Designing a minibinder for an SMP-30/gluconolactonase/LRE family protein

The target is an SMP-30/gluconolactonase/LRE family protein from Pseudomonadota, or possibly one domain of it. Its sequence is: MALTAQNGVVVCQTGMGLVWVHDNLGRPVAVVRSPKGLGTTNCAFGGKELRTLFITESDTGTILKVEFPPELNISGHPMYSGYRGH

The site consists mostly of strands and loops, with hydrophobic side chains and a stretch of backbone available for strand pairing. All structures and binding effects described here are computed predictions, not measurements.

The starting binder has 68 residues: LNMKKLKKFLPEAARIIKRLKNSPQDAPRIMAELKGLLPRVRGESAELFDEVMKFIEKNMPDVPFIHL

Its second and third helices meet target Met16, Leu18, Trp20, His22, Arg27 and Arg33, while a short strand near its end pairs with target Val31 and Arg33. Each round makes changes to the running best, initially this starting binder, and they are carried forward only if the variant ranks higher.

Round 1. What happens when K35I in the second helix is combined with V63Y in the loop before the strand? Result: The variant ranks far lower. Binder Lys35 originally rests on target Trp20 and hydrogen-bonds to His22, while binder Val63 lies against target Pro28, Val29 and Ala30. Isoleucine cannot form a side-chain hydrogen bond, and tyrosine may be too bulky, but the variant cannot be placed reliably enough to check either idea.

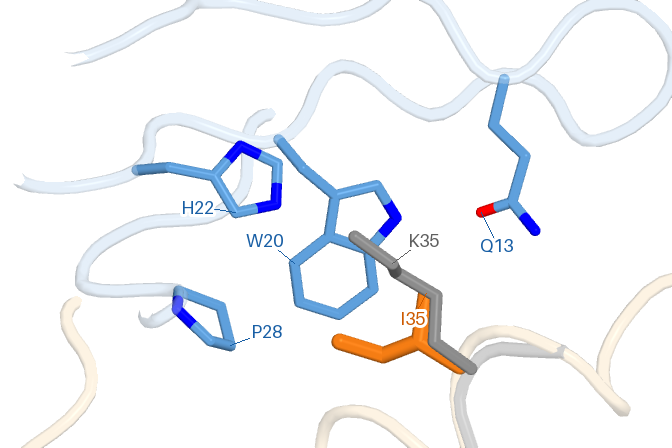
K35I beside target Gln13, Trp20, His22 and Pro28, with the old side chain gray, the new one orange and target residues blue. Only one of the repeated predictions is pictured each time, with dashes for its possible hydrogen bonds; the discussion ignores those that don't recur across predictions.

Round 2. How do P28D in the second helix and F49I in the third fare? Result: Predicted affinity decreases. In the running best, binder Pro28 touches target Arg27 and binder Phe49 covers target Met16. Aspartate could in principle pair with the arginine, and isoleucine offers methionine less surface than a ring does. The variant's position is uncertain, however, so its contacts cannot explain the decline.

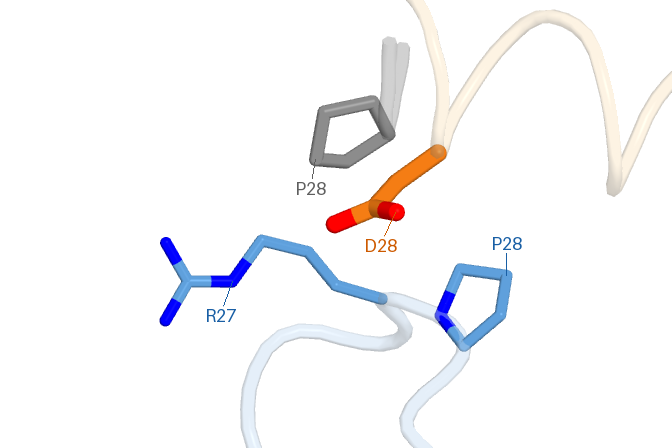
P28D near target Arg27 and Pro28, with the variant laid onto the earlier pose.

Round 3. What follows from F65A in the strand and L68N at the binder's tip? Result: The ranking is about the same. Binder Phe65 lies against target Val31 and Arg33, whereas alanine only grazes target Lys65. Asparagine gives up leucine's hydrophobic packing and its backbone bond to target Arg33. The binder shifts, bringing its Ala32 and Lys35 against target Pro28, which may offset these losses.

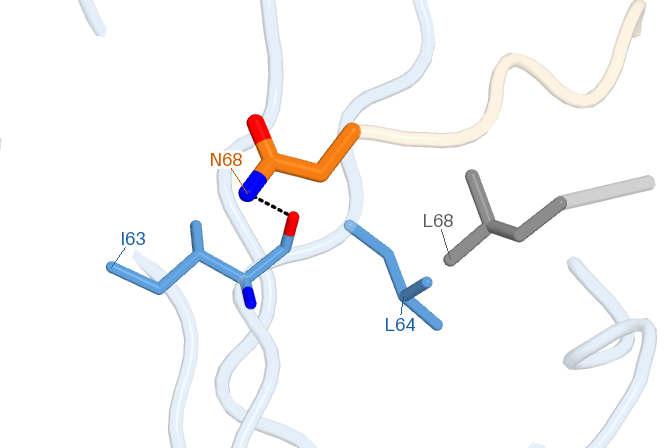
L68N near target Ile63 and Leu64, with the old binder laid onto the new pose.

Round 4. How does the design respond to L38F in the second helix and H67Y in the strand? Result: The predicted effect is roughly neutral. Phenylalanine keeps leucine's contact with target Trp20 and also reaches Leu18, while tyrosine leans on target Arg33 as histidine does. The hydrophobic patch appears to have room for a ring, though the added contact brings no evident benefit.

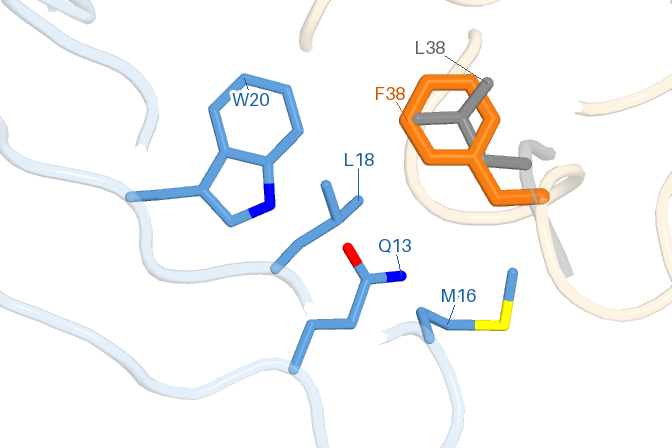
L38F among target Gln13, Met16, Leu18 and Trp20.

Round 5. What comes of I56L in the third helix and P64K in the strand? Result: The variant ranks higher and becomes the running best, carrying both changes forward. Binder Lys64 keeps proline's contacts with target Ala30, Val31 and Leu72, and adds a backbone hydrogen bond to target Val29. Proline lacks a backbone NH, so replacing it plausibly extends the strand pairing. Binder position 56 has no lasting target contact in either form, but an internal contribution remains possible.

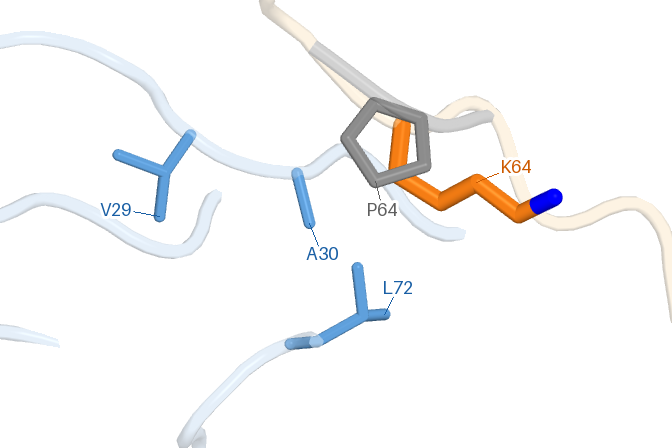
P64K beside target Val29, Ala30 and Leu72.

Round 6. Where do R42H in the second helix and L68W leave the design? Result: It ranks worse. Binder Arg42 touches target Met16 and hydrogen-bonds to the Gly15 backbone, while the shorter histidine does neither. Tryptophan still meets target Pro35, Leu64 and Val66, but loses Val32 and the backbone bond to Arg33. Losing that bond is tolerated in round 3, so histidine's reach or tryptophan's bulk may matter more.

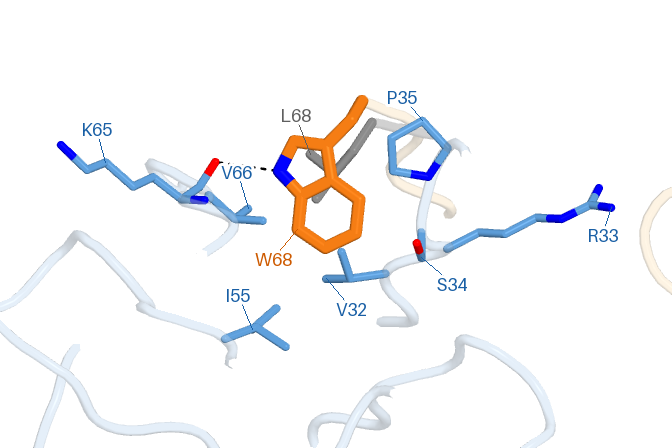
L68W among target Val32, Arg33, Pro35, Lys65 and Val66.

Round 7. What is the effect of Q25K, in the loop before the second helix, with H67N? Result: Predicted affinity is essentially unchanged. Neither glutamine nor lysine at binder position 25 engages the target steadily, and both histidine and asparagine at position 67 merely brush target Arg33. These side chains seem peripheral.

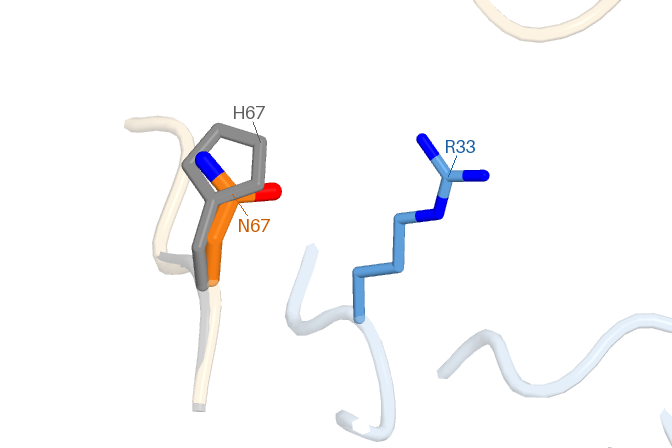
H67N beside target Arg33.

Round 8. How does K35I fare alongside L68V? Result: The variant ranks about level with the running best. Binder Ile35 stays on target Trp20 but loses the hydrogen bonds to Gln13 and His22. Binder Val68 retains target Pro35 and the Arg33 backbone bond while releasing Val32, Leu64 and Val66. Since K35I is tolerated here, V63Y becomes the likelier cause in round 1, although the backgrounds differ.

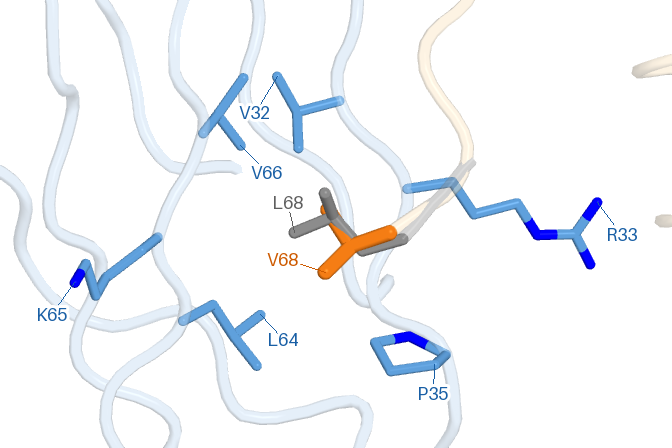
L68V near target Val32, Arg33, Pro35, Leu64 and Val66.

Round 9. What do the neighbouring strand changes F65M and I66F do? Result: The predicted effect is negative. Methionine preserves the contact with target Val31. Binder Phe66 keeps isoleucine's backbone bonds and its packing against target Val32, Val66 and Phe68, and extends to Ala30, Pro69 and Leu72. Meanwhile, binder Lys64 loses target Ala30 and binder Lys35 loses its bond to target Gln13. These contacts do not reveal which change is responsible.

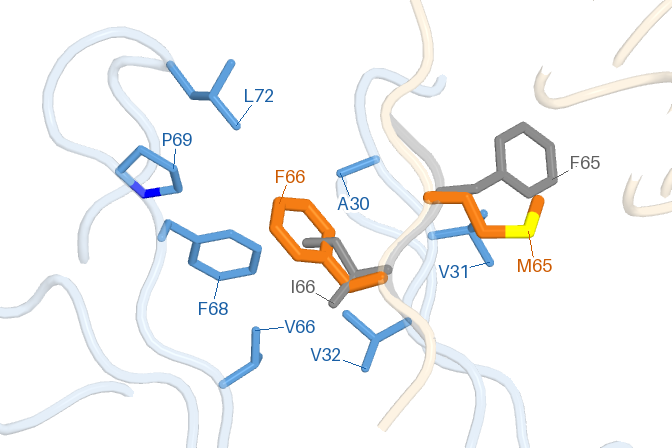
I66F and F65M with target Ala30, Val31, Val32, Val66, Phe68, Pro69 and Leu72.

Round 10. What happens with G43A in the second helix and L48A in the third? Result: Predicted affinity increases greatly, and both changes enter the running best. Neither position holds a steady target contact before or after. Alanine favors a helix much more than glycine does, so the pair may stabilize the fold or adjust how the helices sit together. Elsewhere, binder Leu20, Ala27 and Met31 gain contacts with target Pro28, Arg27 and His22, respectively, while binder Pro28 and Leu38 ease away from target Arg27 and Trp20. Neither change can be credited alone.

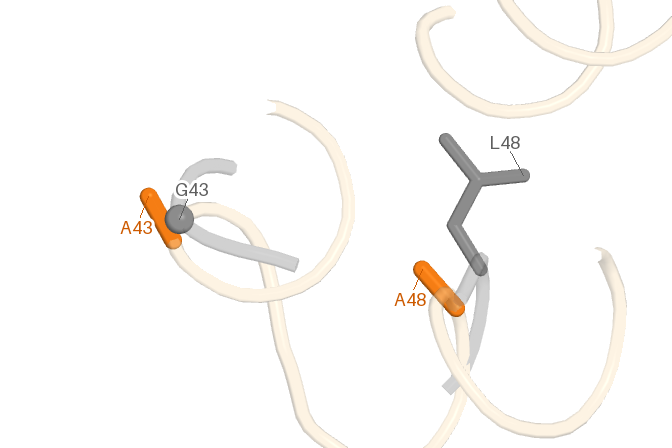
G43A and L48A, with no target residue close enough to be drawn.

Round 11. How do M31R and L38V, both in the second helix, affect the ranking? Result: The variant ranks far worse. Binder Met31 spans target Trp20, His22 and Pro28, whereas arginine engages only His22, albeit with a hydrogen bond. Binder Leu38 skims target Gln13, Met16, Leu18 and Trp20, whereas valine settles on Met16. Binder Lys35 also loses target Trp20 and His22. A charge may suit this patch poorly, and the beta-branched valine may weaken the helix.

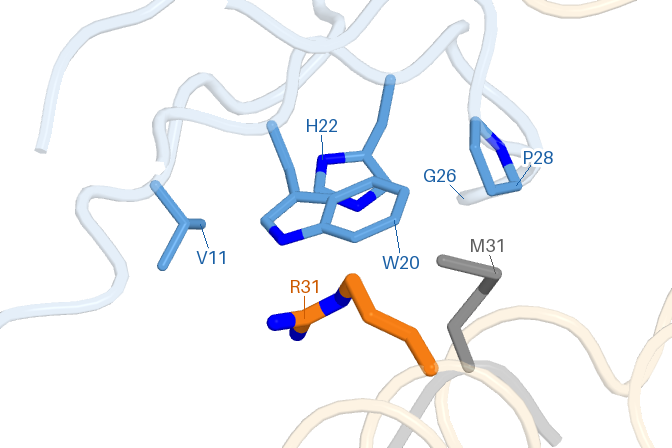
M31R near target Val11, Trp20, His22, Gly26 and Pro28.

Round 12. What follows when L20I in the first helix accompanies K35E? Result: The design ranks lower. Isoleucine loses leucine's contact with target Pro28. Glutamate keeps lysine's contacts with target Gln13 and Trp20, but lacks the hydrogen bond to His22. That bond also disappears in round 8 without penalty, so the reversed charge or the lost packing is a likelier explanation.

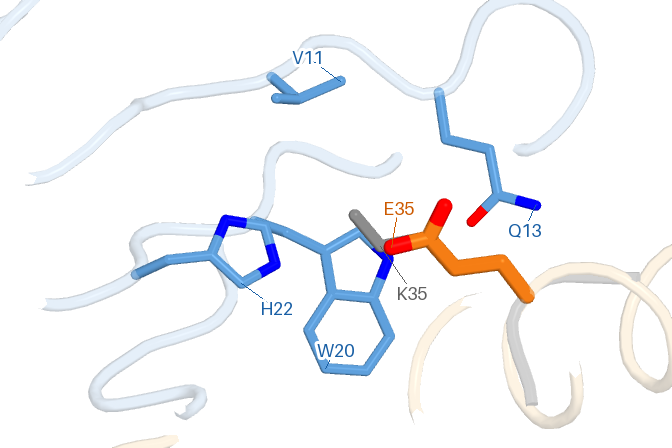
K35E beside target Val11, Gln13, Trp20 and His22.

Round 13. How does the pair L38S and F49Y compare with the running best? Result: The predicted effect is strongly negative. Binder Phe49 now lies against target Met16, Leu18 and Arg33; tyrosine adds a hydrogen bond to the Met16 backbone but loses Leu18. Serine only grazes target Gly15 and Met16, and the binder shifts, taking its Met31 off target Trp20. Both changes bring hydroxyl groups to a largely hydrophobic surface, which may unsettle the fit.

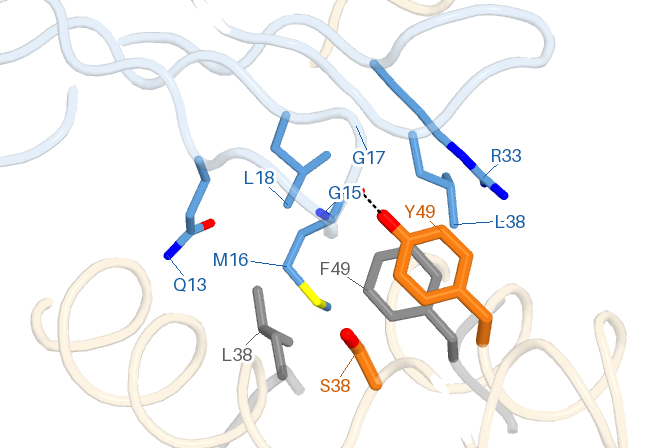
F49Y and L38S near target Gln13, Gly15, Met16, Leu18 and Arg33.

Round 14. What do M53P in the third helix and V63A bring? Result: Predicted affinity decreases sharply. Binder Met53 reaches target Leu18 and Arg33, but proline keeps only Arg33. Alanine retains valine's contacts with target Pro28 and Val29 and loses Ala30. Besides removing hydrophobic surface, the pair puts a proline in a helix, where it probably disrupts backbone hydrogen bonding.

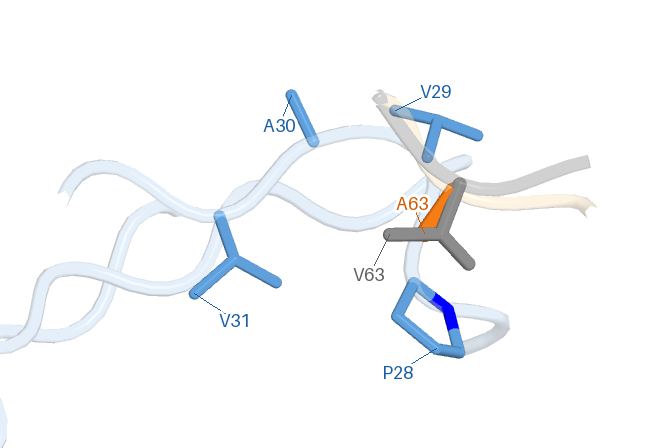
V63A beside target Pro28, Val29, Ala30 and Val31.

Round 15. What happens when I66F is paired with L68I? Result: The ranking hardly moves. Binder Phe66 again adds target Ala30, Pro69 and Leu72 to its contacts, and binder Ile68 keeps all of leucine's partners except target Pro35. The ring therefore seems acceptable at binder position 66, which points toward F65M as the cost in round 9.

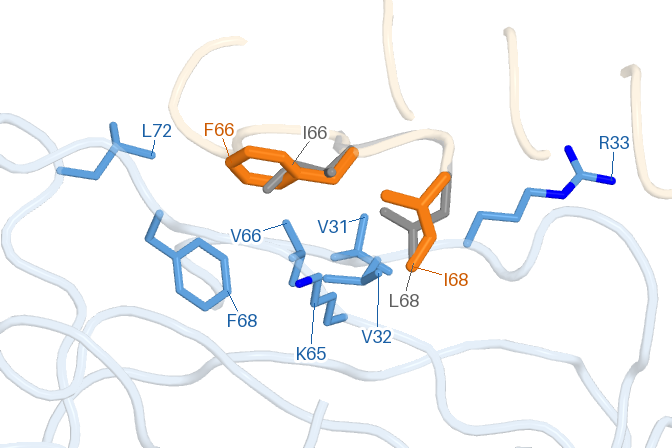
I66F and L68I with target Val31, Val32, Arg33, Val66, Phe68 and Leu72.

Round 16. How do L38T and F65M fare together? Result: This variant ranks far lower. Threonine lies loosely near target Gly15, Met16 and Leu38, no longer skimming target Leu18 and Trp20. Methionine still meets target Val31, and binder Met31 loses target His22. A small, polar, beta-branched residue may suit the second helix poorly, though F65M could share the cost.

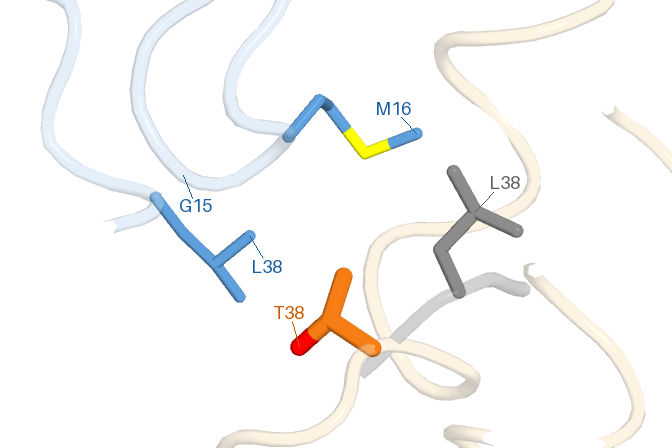
L38T near target Gly15, Met16 and Leu38, with the old binder laid onto the new pose.

Round 17. What is the effect of M53E with V63L? Result: There is a large decrease in predicted affinity. Glutamate forms a salt bridge with target Arg33 but abandons Leu18, while leucine keeps valine's contacts and adds target Val31. Binder Arg42 also comes close to the like-charged target Arg33. As in round 14, binder position 53 loses a hydrophobic contact, which a salt bridge may not replace, but both rounds also alter position 63.

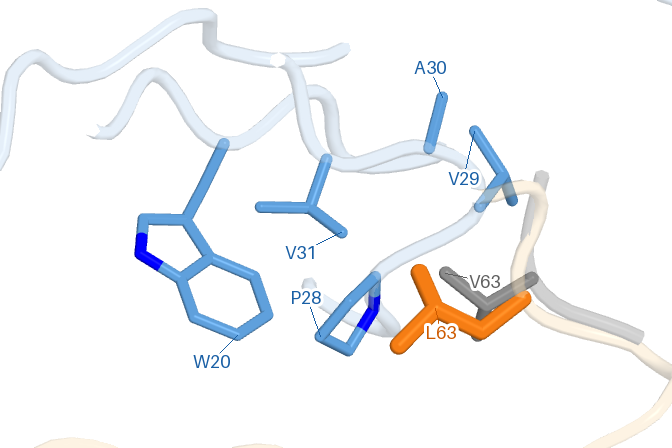
V63L among target Trp20, Pro28, Val29, Ala30 and Val31.

Round 18. Where does a strand carrying F65I and H67Y rank? Result: It ranks worse. Isoleucine keeps the contact with target Val31, and tyrosine sits more firmly on target Arg33 than histidine does. Binder Met31 and Lys64 lose target His22 and Ala30, respectively. H67Y is tolerated in round 4, so F65I is the likelier cause. Phenylalanine may fit this pose best, since the tolerated alanine of round 3 comes with a shifted one.

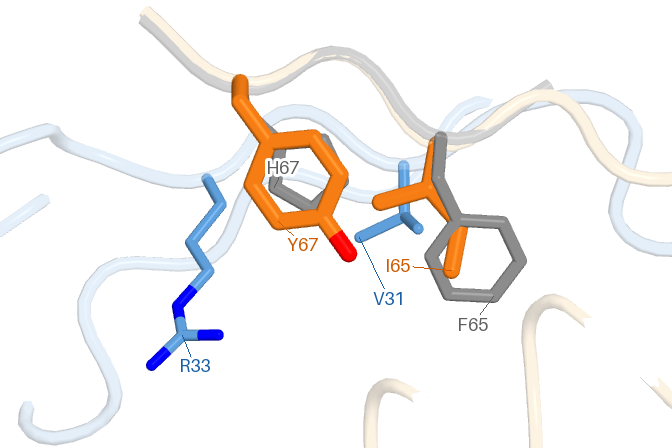
F65I and H67Y beside target Val31 and Arg33.

Round 19. What comes of combining L38V and R42S? Result: The predicted effect is large and negative. Neither new side chain holds on to the target, so leucine's light contacts and arginine's packing against target Met16 are gone. Binder Leu20, Ala27 and Met31 lose contacts too. The shorter side chains may fail to seat the second helix as before.

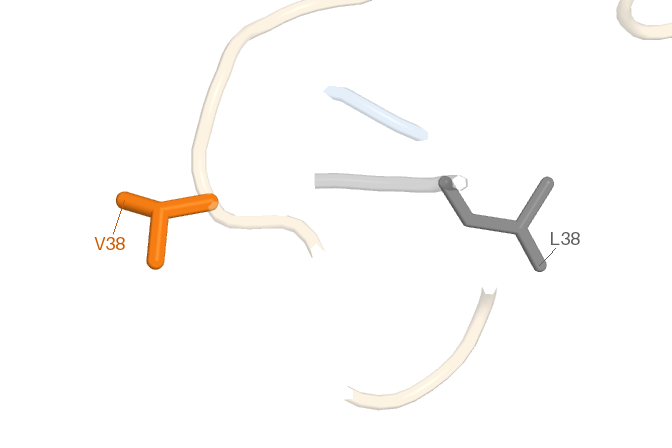
L38V, with the old binder laid onto the new pose and no target residue close enough to be drawn.

The best design overall comes from round 10 and carries I56L, P64K, G43A and L48A. It ranks far higher than the start, and its interface is predicted with confidence. Its sequence is: LNMKKLKKFLPEAARIIKRLKNSPQDAPRIMAELKGLLPRVRAESAEAFDEVMKFLEKNMPDVKFIHL

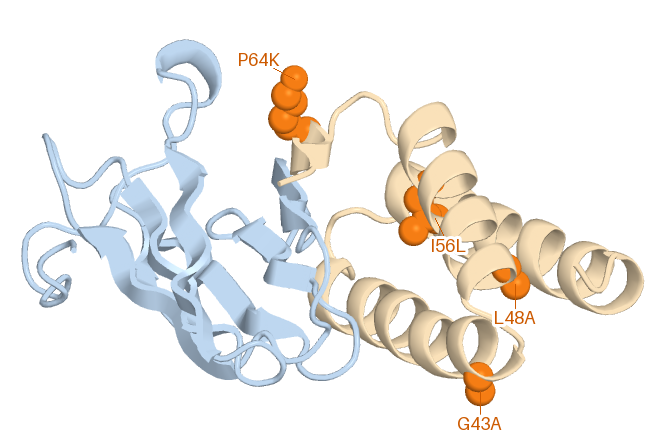
The final complex, with the target pale blue, the binder pale orange and side chains that differ from the start as orange spheres.

The predictions favor a binder strand that pairs with the backbone of target Val29, Val31 and Arg33. Binder position 64 appears to benefit from a backbone NH, as lysine provides. Position 66 suits isoleucine or phenylalanine against target Val32, Val66 and Phe68. In this pose, phenylalanine seems preferable to methionine or isoleucine at binder position 65. Positions 67 and 68 are more permissive, although tryptophan at 68 is doubtful.

Over target Met16, Leu18, Trp20 and His22, the predictions favor hydrophobic side chains from the binder's helices: Met31, Pro39, Phe49 and Met53. Beside them, binder Lys35 and Arg42 supply long side chains for packing, binder Asp50 pairs with target Arg33, and binder Val63 covers target Pro28 to Ala30. Binder position 38 suits a large hydrophobic residue, leucine or phenylalanine, and the Ala43 and Ala48 pair is favored despite making no steady target contact.

Because the changes come in pairs, the cautions are inferences. In the binder, the predictions favor avoiding small or beta-branched residues at 38, charge at 31, proline or charge at 53, shorter side chains at 42, and replacements for Phe49 or Val63.